Engineer: The target is a bacterial polymerase nucleotidyl transferase domain-containing protein.

Target sequence: MITTEKDTGLMKIPQGLTKAQFDDVATLLRSEAGHIGDDILVHGSRAKGNASAKSDIDFAIRVPHEKFDAMIKSRFGSPNPDSAKFRTMQHAVSTGKIQAGEAGLRAVRRELQKRLGMKADLSVIRTGGHFDQGPYIPIP

Starting minibinder: DIFEYLKRLYEYLKELIEKEGDEDYKIIYIYAYEYLVNGNEDTLNDLKEFIRMILGDDEEILYFVENQ

Computed backbone of the complex, before any changes:
Amino acid sequence: MITTEKDTGLMKIPQGLTKAQFDDVATLLRSEAGHIGDDILVHGSRAKGNASAKSDIDFAIRVPHEKFDAMIKSRFGSPNPDSAKFRTMQHAVSTGKIQAGEAGLRAVRRELQKRLGMKADLSVIRTGGHFDQGPYIPIP
Amino acid sequence: DIFEYLKRLYEYLKELIEKEGDEDYKIIYIYAYEYLVNGNEDTLNDLKEFIRMILGDDEEILYFVENQ
Repeated sequence: MITTEKDTGLMKIPQGLTKAQFDDVATLLRSEAGHIGDDILVHGSRAKGNASAKSDIDFAIRVPHEKFDAMIKSRFGSPNPDSAKFRTMQHAVSTGKIQAGEAGLRAVRRELQKRLGMKADLSVIRTGGHFDQGPYIPIP
Repeated sequence: DIFEYLKRLYEYLKELIEKEGDEDYKIIYIYAYEYLVNGNEDTLNDLKEFIRMILGDDEEILYFVENQ
């Protein structure tokens, strides 16, 4: 029987993480956020390789435009036009990024931070939006 | 008084941001700052609903928000 275990040889590890840490948080992300999408990635300085010791690690779930808009509607509803909630919704739509608290993922983001011992961001980003810029490291 | 409420919230979140750097606190912090400086049309209920949306998994923050 031939195994396929060697396929991880080309996988990059985000700067500052061990493979064990990366595998651990990848499992957490698939389990807790995989229902949002399976295109989960690291971006930002730890994906680029130019992070400092104090840099956060930036995780994102990248989704197509239609799924992004559906999450905006589901999470924000129809807020009062002059409210902070409305302005935050408009900002998320404009930038193509839904932050963890906005997406209902704050507990997941805090668990990532606890496990990695560093500041972590987690967001839902729209394919083709402002935050959909490489380089990326996909989670396993 | 909504102004005094926001002032206490602003100071509390500022401390948490400096200690933890949590991006979700920054959303509320920036809002509180804009209100204190420029005013806006939000009611206290709109503000509380927004905080519950963003920070609703944190019982300590919600307790602070509901009891100020």

Analyst: All structures and binding outcomes here are predictions from modelled complexes, not measurements.

Engineer: In the first round, would you expect the binder changes D24E, Y25Q and D46Y to destabilise the complex?

Analyst: Yes, it is likely much less stable, so the starting design remains the running best. There, D24 forms salt bridges with the target's R106 and R109 and hydrogen-bonds to its G101 backbone. Y25 and D46 hydrogen-bond to the target's R106 and N80, respectively. The variant has no reliable pose, perhaps because three polar links change together.

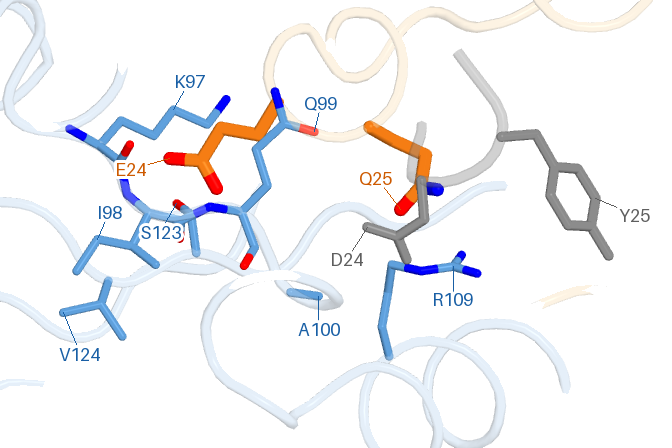
D24E and Y25Q overlaid on the earlier pose near the target's K97, Q99 and R109, with old side chains gray, new ones orange and target residues blue. The close-ups each come from a single predicted structure, whose polar contacts are dashed; the discussion ignores those that don't recur across predictions.

Engineer: Can you tell me whether D24I with I27T improves or worsens binding?

Analyst: The pair is predicted to worsen it and is dropped. Both sit in the binder's second helix. Isoleucine cannot make D24's salt bridges, and threonine offers less nonpolar surface where I27 rests against the target's Q99 and E102. Either could matter, but the variant's placement is too uncertain to tell.

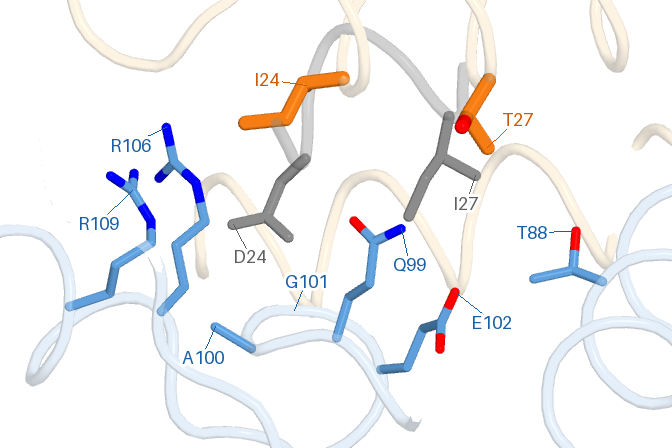
D24I and I27T overlaid on the earlier pose near the target's Q99, E102, R106 and R109.

Engineer: What is the expected effect of Y25R with E34K?

Analyst: Binding is expected to diminish sharply, so neither stays. Y25 hydrogen-bonds to the target's R106, while E34 just grazes its R87. Both replacements bring positive charge toward arginines, making repulsion plausible, though no dependable pose emerges to show it.

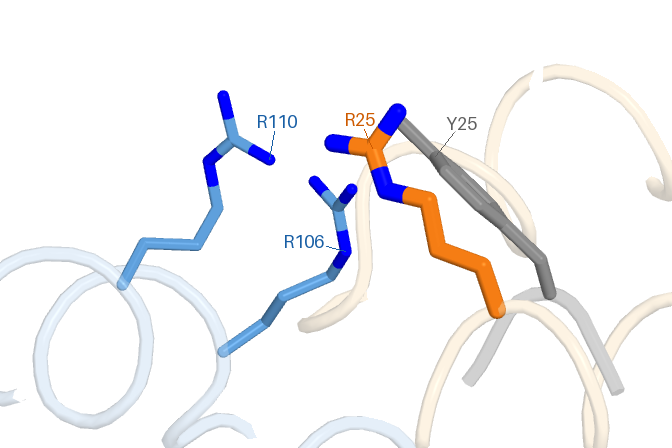
Y25R overlaid on the earlier pose near the target's R106 and R110.

Engineer: Would you expect Y31L with E34I to destabilise the complex?

Analyst: Yes, likely by a wide margin, and the starting design stands. Y31, in the second helix, lies against the target's A84. The variant gives up that broad ring and the acid near the target's R87. Its binding position is unresolved, so the new contacts are unknown.

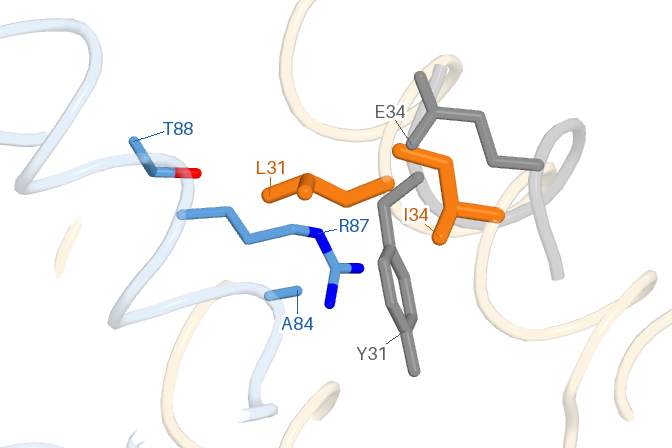
Y31L and E34I overlaid on the earlier pose near the target's A84, R87 and T88.

Engineer: Do Y25Q, D42H and D46L improve or worsen binding?

Analyst: They are predicted to worsen it greatly and are discarded. In the third helix, D42 touches the target's S83 and hydrogen-bonds to its A84 backbone. Leucine cannot replace D46's hydrogen bond to the target's N80, and Y25's link to R106 is also at stake. Without a trustworthy pose, I cannot apportion the loss.

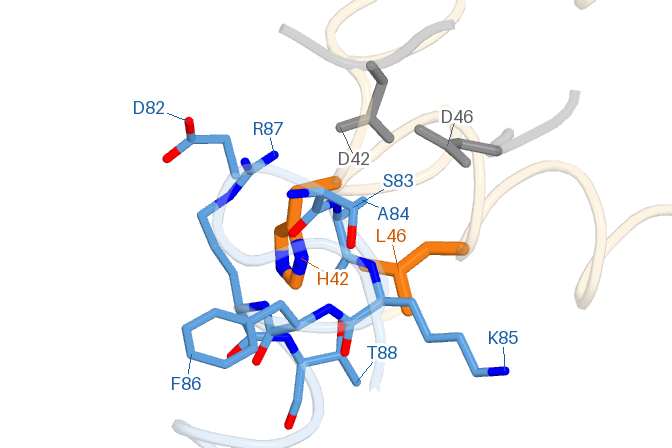
D42H and D46L overlaid on the earlier pose near the target's S83, A84 and K85.

Engineer: What should G21F, Y31F and D46E do to binding?

Analyst: They are expected to enhance it, making this the running best. Loop residue G21 hardly reaches the target's K119, whereas F21 packs against it. F31 keeps the contact with the target's A84 and adds R87. E46 preserves the hydrogen bond to the target's N80, although D42 leaves S83. Rings lying against the long lysine and arginine side chains may explain the gain, but no change is isolated.

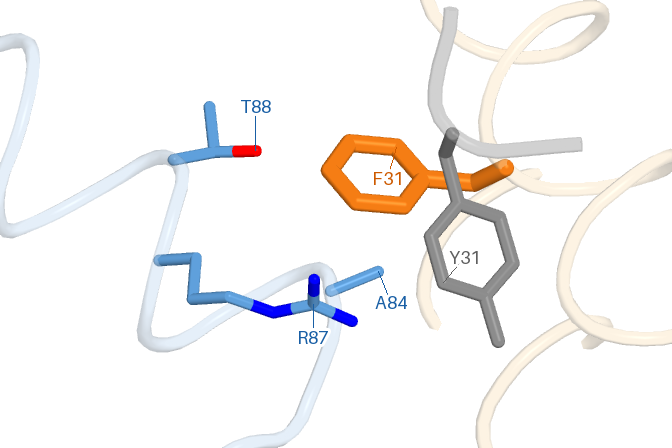
Y31F beside the target's A84, R87 and T88.

Engineer: Would you expect E23K with F31M to destabilise the complex?

Analyst: Yes, it is likely destabilised, so both are dropped. E23 only brushes the target's Q99, while K23 gains a salt bridge to its D121. But M31 keeps only the target's A84, losing R87, and the binder's F50 loses A84. The new charge pair apparently fails to offset the lost packing.

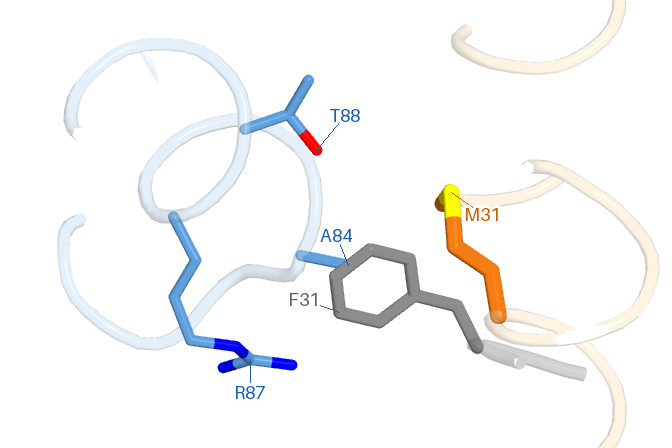
F31M beside the target's A84, R87 and T88.

Engineer: Does E34V with L55Y improve or worsen binding?

Analyst: It worsens predicted binding severely, leaving the running best unchanged. E34 now forms a salt bridge with the target's R87, which valine cannot do. Loop residue L55 rests on the target's R106, where tyrosine may be too bulky. That is inference, since the variant has no credible pose.

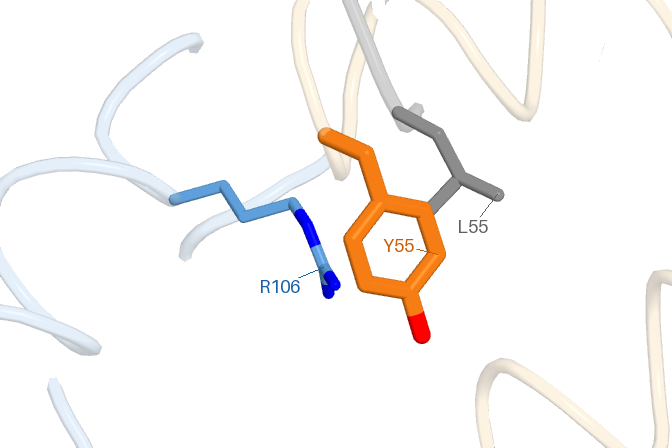
L55Y overlaid on the earlier pose near the target's R106.

Engineer: What is the expected effect of Y25E, F31L and E46D?

Analyst: They are expected to diminish binding and are not kept. Y25 loses its hold on the target's R106, and F31 its hold on A84 and R87, with neither replacement finding a steady partner. D46 still hydrogen-bonds to the target's N80 and adds packing there and on S83. The binder shifts, and its F21, D22 and D24 lose contacts too, suggesting that the two rings help seat it.

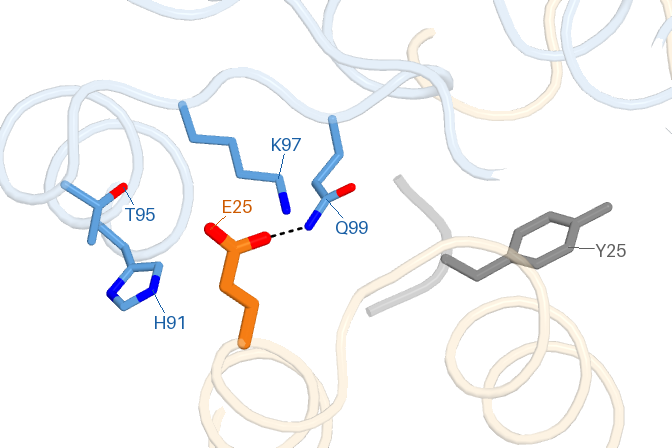
Y25E near the target's H91, T95, K97 and Q99, with the old binder overlaid on the new pose.

Engineer: Would you expect N45Y with M53F to destabilise the complex?

Analyst: No, it is likely stabilised, and this becomes the running best. Position 45 has no lasting target contact either way. F53, in the third helix, meets the same target residues as M53, namely R75, F76, K85 and E102, though the backbone hydrogen bond to R75 goes. A rigid ring may fill that site better. The binder's F31 also gains the target's T88, and Y35 hydrogen-bonds to the A84 backbone. An indirect contribution from Y45 remains possible.

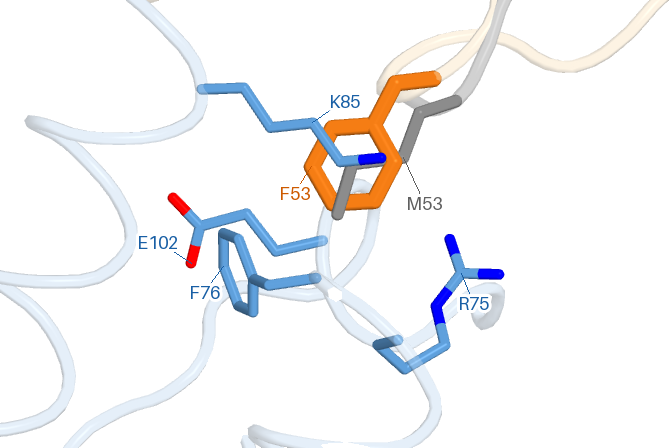
M53F beside the target's R75, F76, K85 and E102.

Engineer: Do F21G, T43S and I54M improve or worsen binding?

Analyst: They worsen it in the prediction, so none carries forward. Glycine gives up F21's packing against the target's K119, and position 43 stays clear of the target. M54 adds the target's E102 to I54's contact with G101. The binder's D58 gains a salt bridge to the target's R110, but D22 loses its bridge to R110 and D24 its bridge to R109. These losses plausibly outweigh the gains.

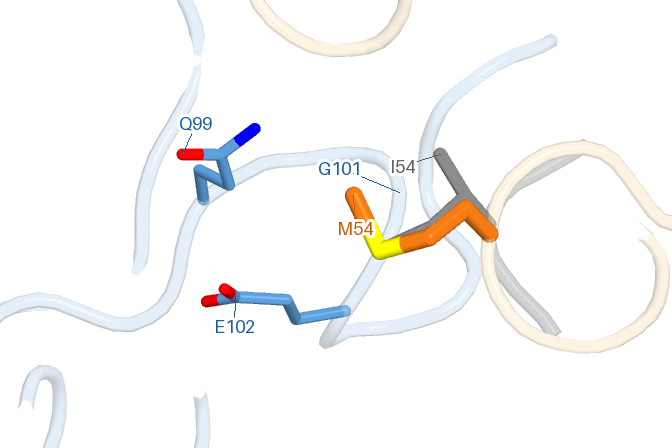
I54M beside the target's Q99, G101 and E102.

Engineer: What should F21T with F31D do to binding?

Analyst: Expect a large decline, with the running best unchanged. T21 loses the target's K119. F31 covers the target's A84, R87 and T88, but D31 instead pairs with R106 and R110 in a different binding arrangement. Those salt bridges apparently cannot replace what the rings provide.

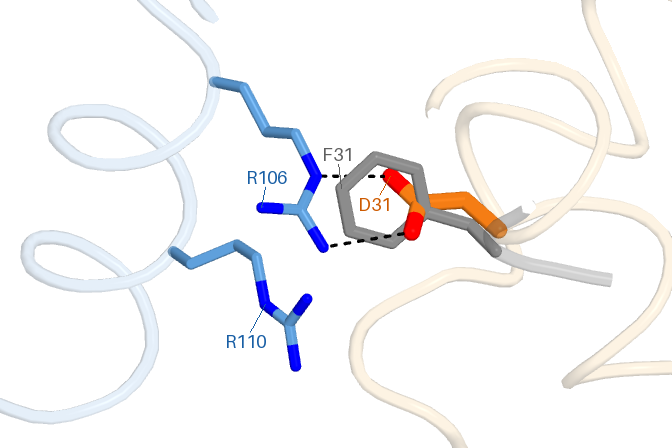
F31D near the target's R106 and R110, with the old binder overlaid on the new pose.

Engineer: Would you expect F3Y with F50L to destabilise the complex?

Analyst: No, it is likely far more stable and becomes the running best. Position 3, in the first helix, has no steady target contact with either ring. L50, in the third, touches the target's A84, K85 and T88 just as F50 does. The binder's E20 gains packing on the target's K119, and E23 gains a salt bridge to K97 and a backbone hydrogen bond to Q99. However, the D22 bridge to R110, the D24 bridge to R109 and F31's contact with T88 disappear. Smaller leucine may let the binder settle better, but the contacts do not clearly explain so large a gain.

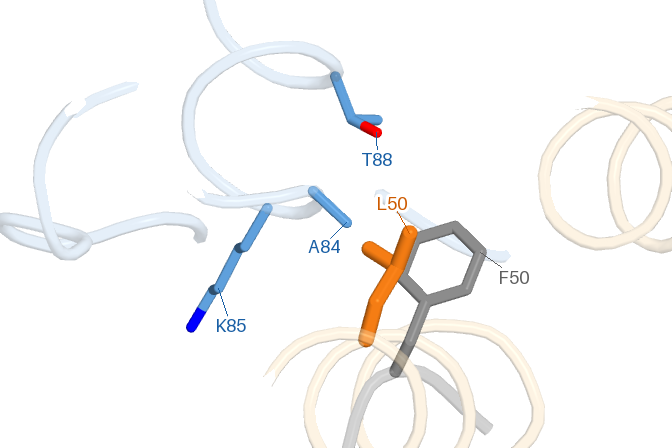
F50L beside the target's A84, K85 and T88.

Engineer: Do I27V, E34L and D57N improve or worsen binding?

Analyst: They are predicted to worsen it greatly and are dropped. Shorter V27 scarcely reaches the target's T88 and Q99, where I27 packs. L34 loses the salt bridge to the target's R87. In the loop, neutral N57 loses D57's bridges to the target's R106 and R110 and its hydrogen bond to the A107 backbone. The binder shifts and its E20 and E23 lose contacts, plausibly because several anchors weaken at once.

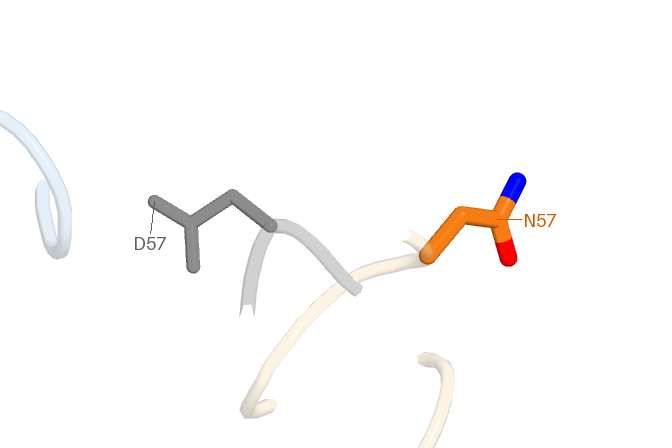
D57N with the old binder overlaid on the new pose and no target residue near enough to draw.

Engineer: What is the expected effect of D24E with L55F?

Analyst: Binding is expected to diminish, so neither stays. Longer E24 keeps the hydrogen bond to the target's G101 backbone, but trades Q99 and R106 for a salt bridge to R109. F55 rests on the target's R106 as L55 does. The binder's F21 and Y25 gain contacts, while E20 loses the target's K119 and E23 its bonds to K97 and Q99. Aspartate's shorter reach may fit better, though F55 could share responsibility.

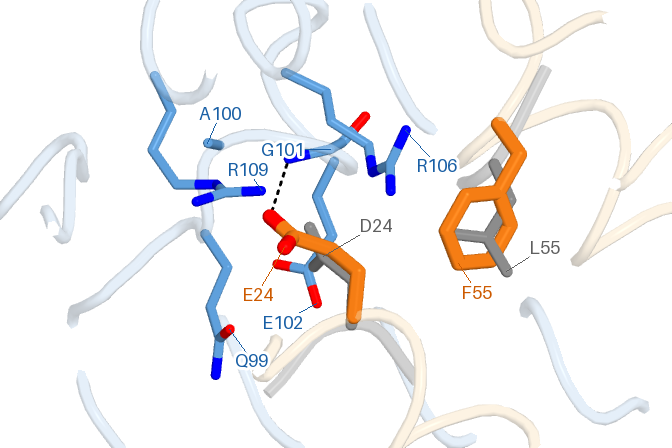
D24E and L55F beside the target's Q99, G101, R106 and R109.

Engineer: Would you expect E20F, I27F and F31Y to destabilise the complex?

Analyst: Yes, likely severely, and the running best holds. E20 lies against the target's K119, I27 against T88 and Q99, and F31 against A84 and R87. A ring at 27 might crowd the interface, but no reliable pose is available to check. Y31 is compatible with the starting pose, so it is a less obvious cause.

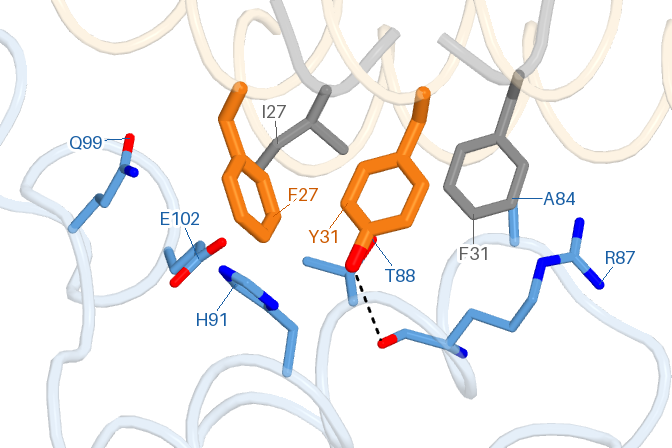
I27F and F31Y beside the target's A84, R87, T88 and Q99.

Engineer: Does E34D with E46R improve or worsen binding?

Analyst: It is predicted to worsen it greatly and is not kept. Shorter D34 may fall short of E34's salt bridge to the target's R87. E46 hydrogen-bonds to the target's N80 and touches S83, whereas arginine brings bulk and positive charge toward an already basic surface. The pose is too uncertain to confirm either idea.

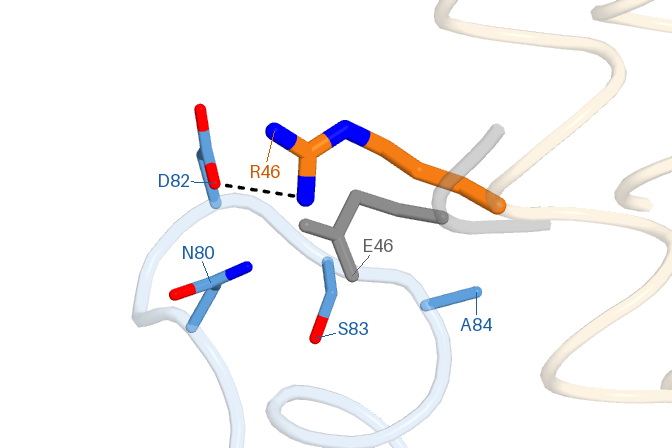
E46R beside the target's N80, D82, S83 and A84.

Engineer: Which design is best overall?

Analyst: The one carrying F3Y, G21F, Y31F, N45Y, D46E, F50L and M53F. Its predicted binding is far better than the starting design's, and its interface is modelled with confidence.

Final sequence: DIYEYLKRLYEYLKELIEKEFDEDYKIIYIFAYEYLVNGNEDTLYELKELIRFILGDDEEILYFVENQ

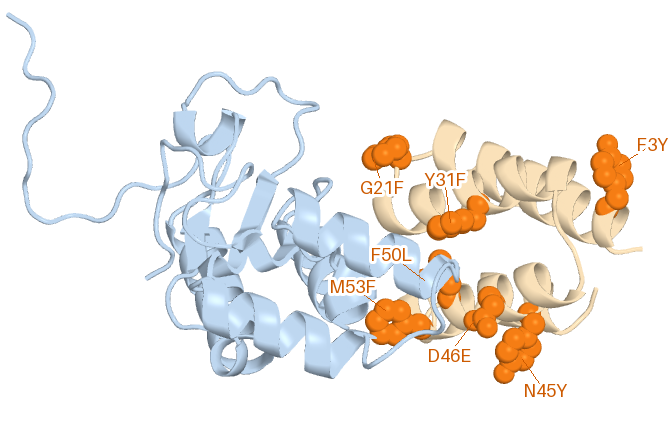
The final complex, with the target pale blue, the binder pale orange and side chains that differ from the start as orange spheres.

Engineer: What does this target want from a binder?

Analyst: The predictions favor nonpolar packing surrounded by acids. On the binder, that means F31 against the target's A84 and R87, L50 against A84, K85 and T88, and F53 against R75, F76, K85 and E102. Medium-sized I27, I54 and L55 cover the target's Q99, G101 and R106, respectively, and F21 sits by its K119.

Among the binder's acids, D22, D24, D57 and D58 gather around the target's R106, with D22 also reaching R109 and D57 reaching R110. E23 pairs with the target's K97, E34 with R87, and E46 hydrogen-bonds to N80.

The predictions disfavor neutralising, reversing or resizing the acids at binder positions 24 and 34, neutralising 57, placing bulky or nonpolar residues at 46, removing the rings at 21, 25 and 31, or adding rings at 27 and 55. Because every round combines changes, these preferences are inferred from groups of substitutions.